# Fitting an antibody to the helices of a Pseudomonas HPt domain

How can an antibody cover a helical surface where greasy side chains lie close to charged ones? Burying the former is favorable, but the latter need partners to replace the water they lose. This is the problem posed by the target, an HPt domain-containing protein from Pseudomonas. All structures and binding changes here come from computation, not from experiment.

Target sequence: MIDRMTHIIDELQALTGGDITLTRRLLEEVLRNCALDCENLLAIAPDDHPGMLDIAHRINGAARIVQARAVYEACQVLEASDPHDDLRPGRDALHLALVQLQTDLQRTLAKLDE

Starting antibody Fv: VH: QVQLQESGPGLVKPSETLSLTCTVSGFSISSDDLHWVRQAPGKGLEWLGVILIFGFAYYNTPFTSRLTISVDTSKNQFSLKLSSVTAADTAVYYCAREYFDYFDHWGQGTLVTVSS VL: EIVLTQSPDFQSVTPKEKVTITCRASQSVNKNLHWYQQKPDQSPKLLIKHASTLQSGIPSRFSGSGSGTDFTLTINSLEAEDAATYYCQQSLNFPVTFGQGTKLEIK

HC and LC mark the antibody's heavy and light chains, each numbered sequentially. Every design is compared with the parent sequence, meaning the best one so far.

## HC CDR2 and LC CDR3

HC F54 rests against target E29, V30, N33 and I65. True or false: HC F54W would boost affinity for the target.

Prediction: False; computed affinity goes down, and the parent sequence stays. The tryptophan cannot be placed reliably, so poor accommodation of its larger ring is only a guess.

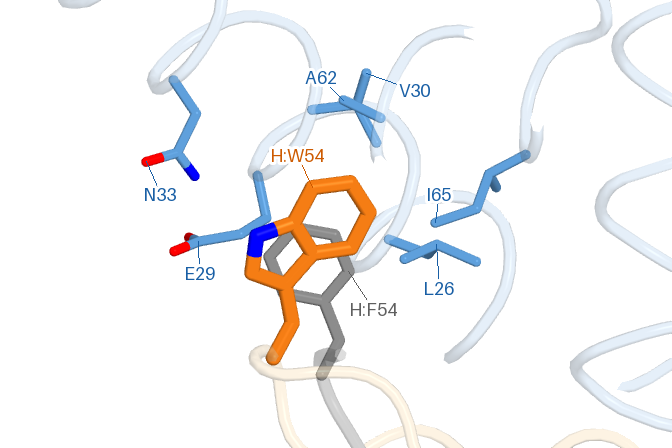
HC F54W is shown with the old side chain gray, the new one orange and target residues, including E29, V30, N33 and I65, blue. These views use one predicted model apiece and draw its polar contacts as dashes; some don't hold up in repeat predictions, and the text doesn't count them.

LC S91 makes no lasting contact with the target. Is LC S91G tolerated without loss of affinity?

Prediction: Yes, and predicted affinity even improves, so the swap joins the parent sequence. The glycine backbone hydrogen-bonds to target R64, perhaps because removing the side chain allows a closer approach. LC H50 trades packing on target Q76 for a hydrogen bond to target E79, which loses its salt bridge with LC K49 and its packing with HC Y102.

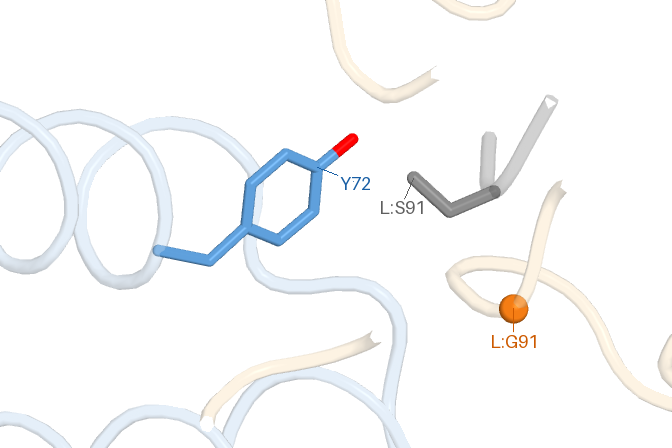
LC S91G is shown with target Y72.

## HC CDR3 and its surroundings

The HC F100 ring nestles among target A56, H57, N60, C75 and E79, while its backbone hydrogen-bonds to target H57, N60 and R64. Should HC F100D go into the affinity-maturation round?

Prediction: No; it is expected to undermine binding severely. No dependable structure emerges, but a short, charged side chain probably cannot replace the ring's broad packing.

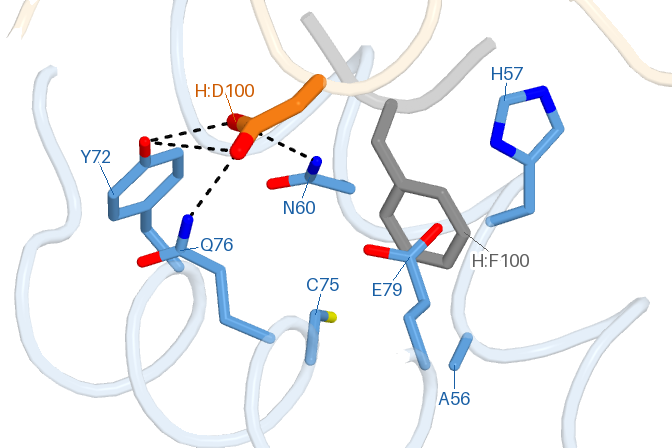
HC F100D appears among target A56, H57, N60, C75 and E79.

HC D101 only grazes target N60 and R64. What is HC D101Y likely to do to binding?

Prediction: Likely diminish it. The tyrosine hydrogen-bonds to target N60 and lies against target N60, R64 and Y72, but HC F100 loses its backbone bond to target N60. Disturbing that neighbor may cost more than the new contacts repay.

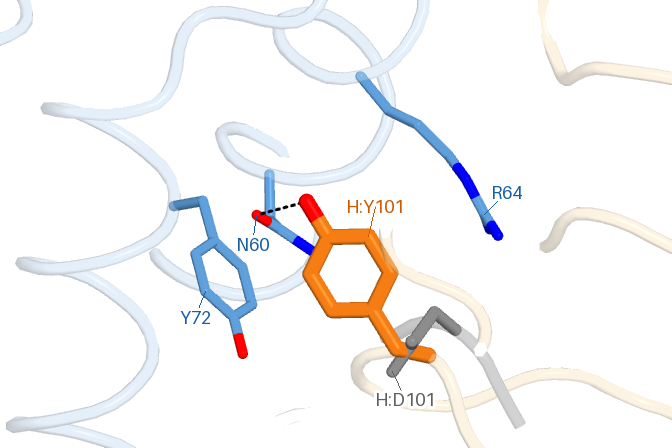
HC D101Y is drawn with target N60, R64 and Y72.

HC F100 remains in place, spanning target residues from A56 to E79. True or false: HC F100T would raise affinity.

Prediction: False; modelled affinity falls steeply. The threonine's position is uncertain. Since it is neutral, the similar result with aspartate is unlikely to reflect charge alone, and the missing ring is the common factor.

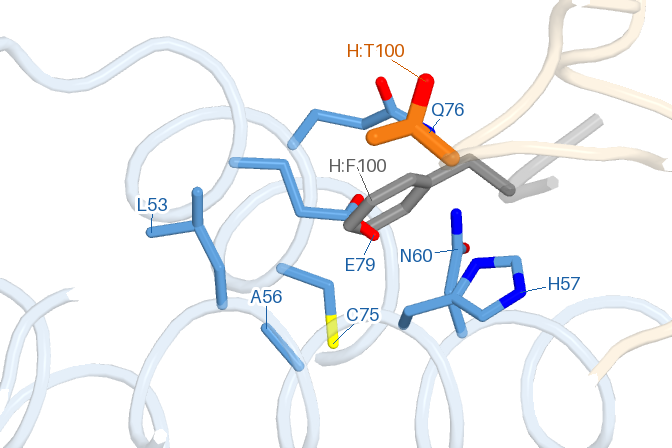
HC F100T appears with target L53, A56, H57, N60, C75 and E79.

In the parent sequence, HC D33 of CDR1 forms a salt bridge with target R64. Is HC D33F tolerated without loss of affinity?

Prediction: Yes, and computed affinity rises, so the swap is carried forward. The ring covers target G61 and I65, and HC F56 gains contact with target L22, while HC L52 lets go of target I65 and LC F94 of target R64. The benefit may come from new packing, from no longer burying an acid beside a nonpolar patch, or both.

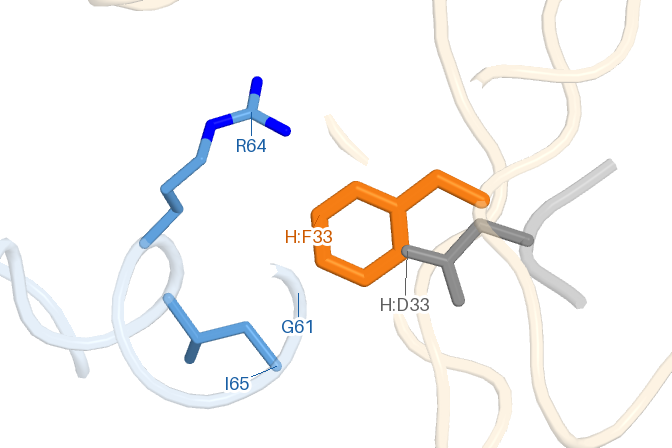
HC D33F is shown beside target G61, R64 and I65.

In this new parent sequence, HC F100 keeps its contacts around target H57, N60 and C75. Should HC F100V go into the maturation round?

Prediction: No; predicted binding is far weaker. The model gives no trustworthy placement for valine. Hydrophobicity alone seems insufficient, presumably because a small, branched side chain lacks the reach and flat face of a ring.

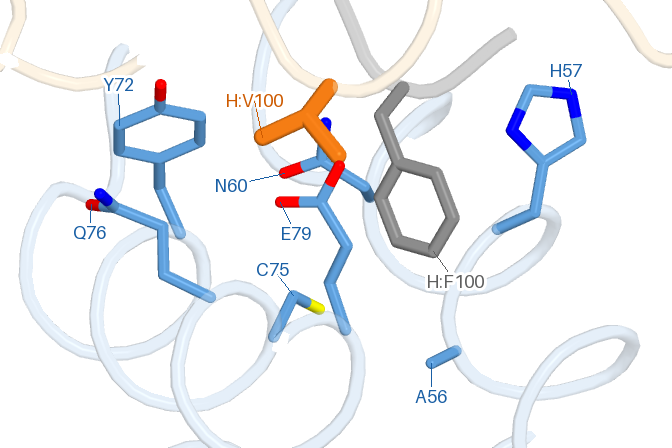
HC F100V is drawn among target A56, H57, N60, C75 and E79.

Next door, HC Y99 leans on target H57. What is HC Y99K likely to do to binding?

Prediction: Likely diminish it greatly. The lysine's contacts cannot be assigned with confidence, but a flexible cation is plausibly a poor substitute for an aromatic ring against histidine.

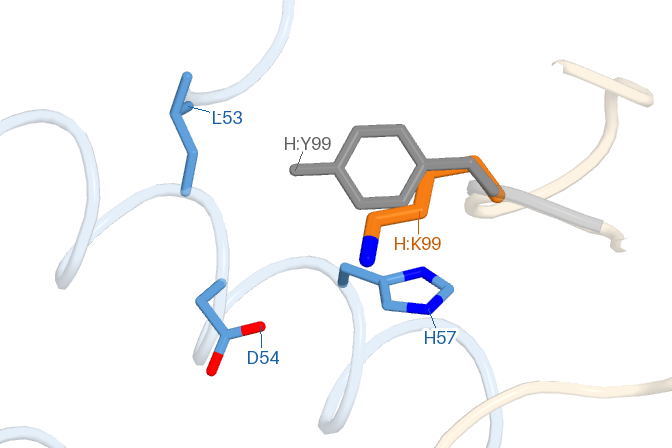
HC Y99K is overlaid on the parent's pose, with target L53, D54 and H57.

## The LC framework and HC CDR1

The framework residue LC K49 just brushes target E79. True or false: LC K49R would boost affinity.

Prediction: False; computed affinity stays about level, and lysine is retained. Arginine lies against target E79 and forms a salt bridge with it. The cost of stripping water from both charges may cancel their attraction.

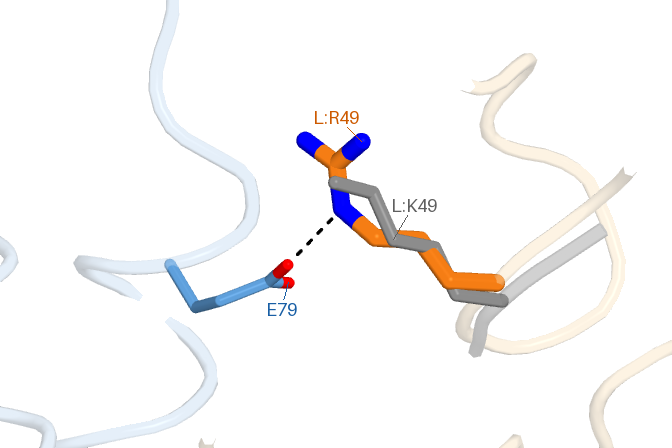
LC K49R is shown with target E79.

HC F33 covers target G61 and I65. Is HC F33N tolerated without loss of affinity?

Prediction: Yes, with predicted affinity essentially unchanged, although the parent sequence keeps phenylalanine. Asparagine hydrogen-bonds to the backbone of target G61. HC L52 gains packing against target I65, as do HC E98 and LC F94 against target R64, and together these contacts may compensate for the ring.

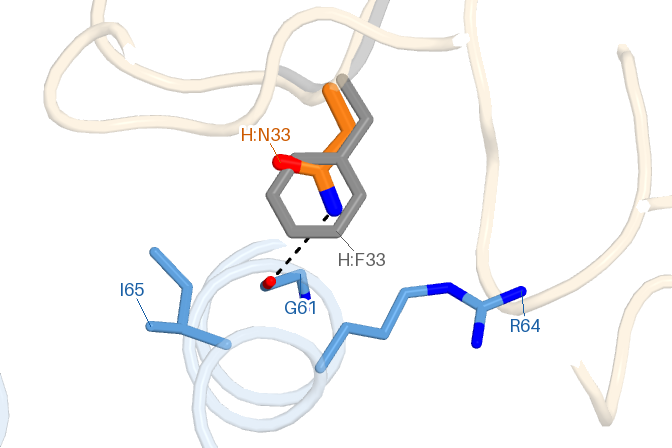
HC F33N appears beside target G61, R64 and I65.

HC D32 hydrogen-bonds to target H57. Should HC D32Y go into the maturation round?

Prediction: Yes; it is expected to strengthen binding and enters the parent sequence. Tyrosine presses against target H57, which also gains a hydrogen bond from the HC S31 backbone. HC D101 settles against target R64, while HC I53 loses contact with target A62. The histidine thus gains an aromatic neighbor and still has a polar partner, which may explain the improvement.

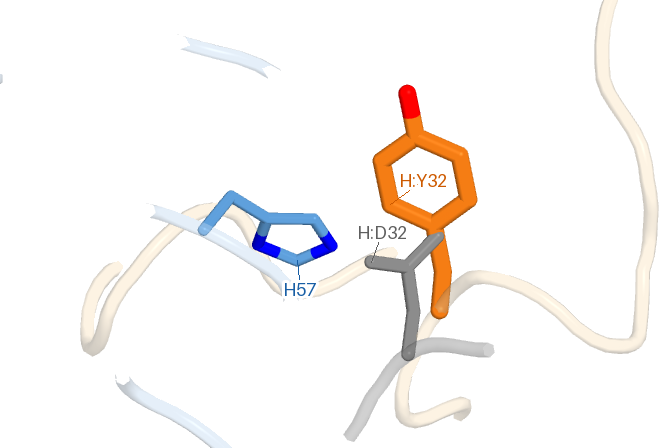
HC D32Y is drawn with target H57.

## Across the HC loops

In the present parent sequence, HC L52 touches target I65. What is HC L52V likely to do to binding?

Prediction: Likely weaken it. Valine contacts both target L15 and I65, but HC D101 comes away from target R64. These mixed changes do not clearly explain the decline.

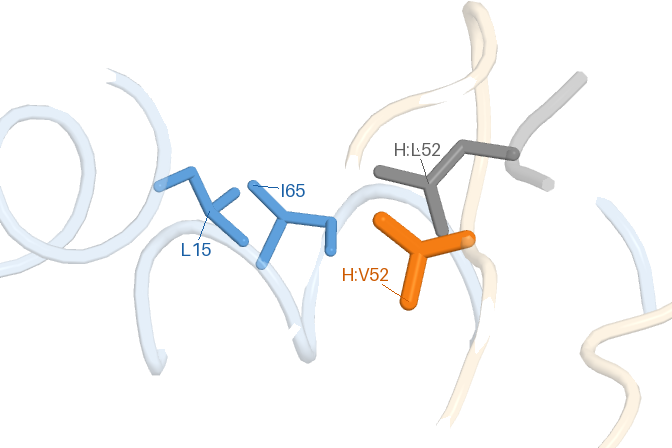
HC L52V is shown with target L15 and I65.

The HC F100 ring still meets target A56, H57, N60, C75 and E79. True or false: HC F100Y would increase affinity.

Prediction: False; modelled affinity drops, though less sharply than with the nonaromatic replacements. Tyrosine preserves the packing and hydrogen-bonds to the backbones of target L53 and H57, but its own backbone loses the bond to target R64. HC Y99 gains a hydrogen bond to target D54, and LC H50 shifts its packing from target E79 to Q76. Making room for the hydroxyl may nudge the loop out of its preferred position.

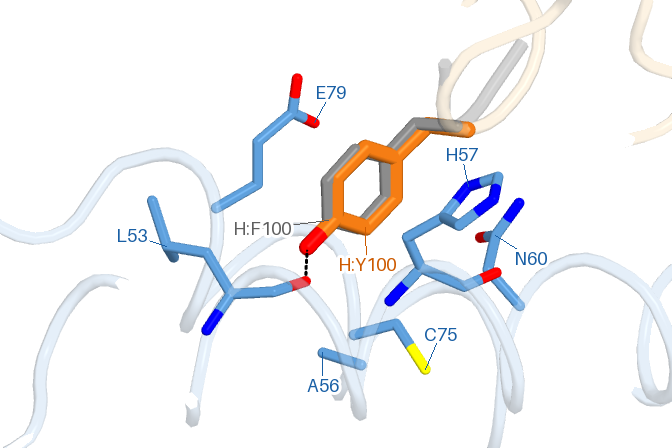
HC F100Y appears among target L53, A56, H57, N60, C75 and E79.

HC Y99 continues to rest on target H57. Is HC Y99R tolerated without loss of affinity?

Prediction: No, a large loss is predicted. Arginine keeps contact with target H57 and forms a salt bridge with target D54. HC L52 picks up target L15, while HC D101 loses its packing on target R64. As with lysine, a positive charge seems unable to stand in for the ring, even with an acidic partner available.

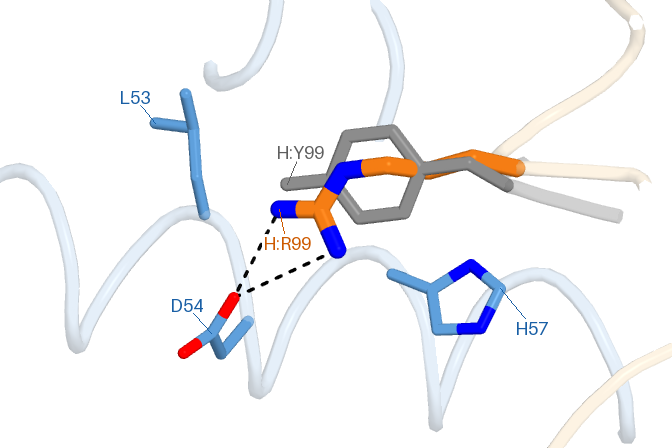
HC Y99R is drawn beside target L53, D54 and H57.

HC F33 lies over target G61 and I65, now with HC Y32 beside it. Should HC F33N go into the maturation round in this setting?

Prediction: No; here it is expected to undermine binding. Asparagine only skims target G61 and R64, without the earlier hydrogen bond, although HC F54 gains contact with target A62. The parent sequences for these tests differ only by HC D32Y, so the tyrosine may keep asparagine from making its compensating contacts.

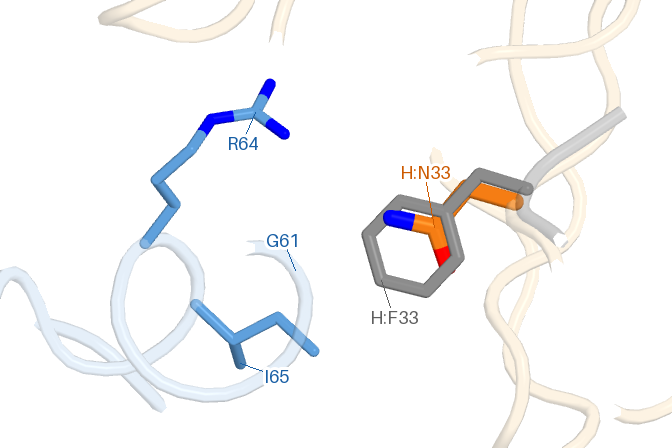
HC F33N is shown with target G61, R64 and I65.

HC F54 now sits against target L26, E29, V30 and I65. What is HC F54R likely to do to binding?

Prediction: Likely little or nothing, so phenylalanine stays. Arginine lies along target E29 and forms a salt bridge with it, but also approaches the positive charge of target R32. The ion pair may roughly offset that repulsion and the lost nonpolar contact.

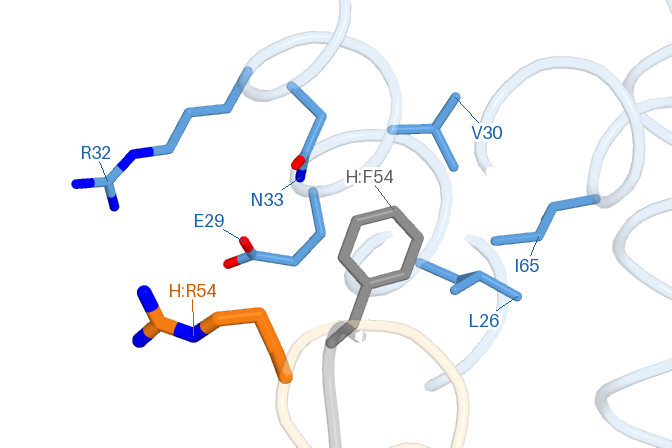
HC F54R appears with target L26, E29, V30, R32 and I65.

HC Y99 has target H57 as its packing partner. True or false: HC Y99F would boost affinity.

Prediction: False; predicted affinity holds about steady, and tyrosine is kept. Phenylalanine contacts target H57 and also L53. This suggests that the ring does the work and the hydroxyl is dispensable.

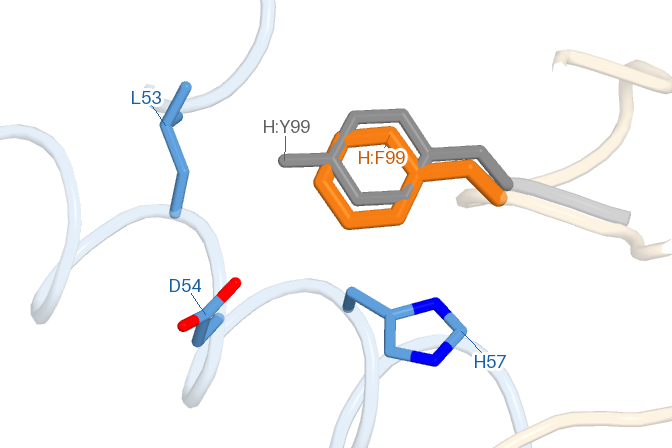
HC Y99F is drawn with target L53, D54 and H57.

## The whole interface

The best design overall is LC S91G + HC D33F + HC D32Y. It is predicted to bind far better than the starting antibody, and its interface is modelled with confidence.

Final sequence: VH: QVQLQESGPGLVKPSETLSLTCTVSGFSISSYFLHWVRQAPGKGLEWLGVILIFGFAYYNTPFTSRLTISVDTSKNQFSLKLSSVTAADTAVYYCAREYFDYFDHWGQGTLVTVSS VL: EIVLTQSPDFQSVTPKEKVTITCRASQSVNKNLHWYQQKPDQSPKLLIKHASTLQSGIPSRFSGSGSGTDFTLTINSLEAEDAATYYCQQGLNFPVTFGQGTKLEIK

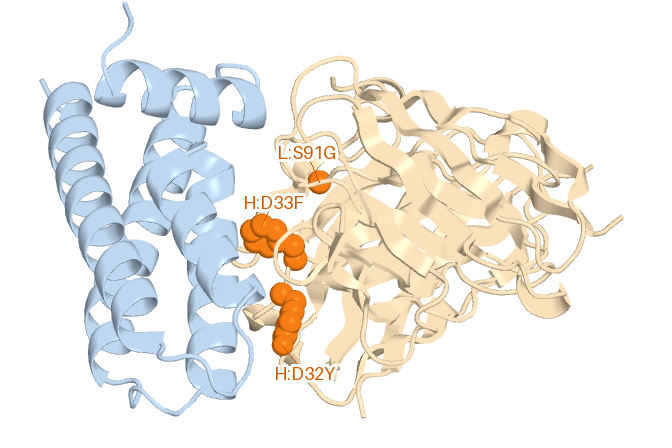
The whole complex is shown with the target pale blue, the antibody pale orange and the side chains that differ from the start as orange spheres.

The predictions favor a cluster of aromatic rings around target H57: phenylalanine at HC 100, tyrosine or phenylalanine at HC 99, and tyrosine at HC 32. Small side chains at HC 100 and cations at HC 99 are the costliest choices tested, and even an added hydroxyl at HC 100 is unfavorable.

Near target G61 and I65, the predictions favor leucine over valine at HC 52 and phenylalanine at HC 33, where asparagine keeps pace only before HC Y32 is introduced. HC 54 accepts phenylalanine or arginine but fares worse with tryptophan. HC F56 and HC Y58 cover the patch around target L15, though neither is varied here.

Among the polar contacts, target R64 pairs with HC E98 and the backbone of the favored glycine at LC 91. Target E79 meets HC Y102, LC H50 and either lysine or arginine at LC 49. Extra contacts alone do not ensure better predicted binding: tyrosine at HC 100 or HC 101 adds some while disrupting a backbone hydrogen bond from HC 100, and the predictions favor leaving those backbone bonds intact.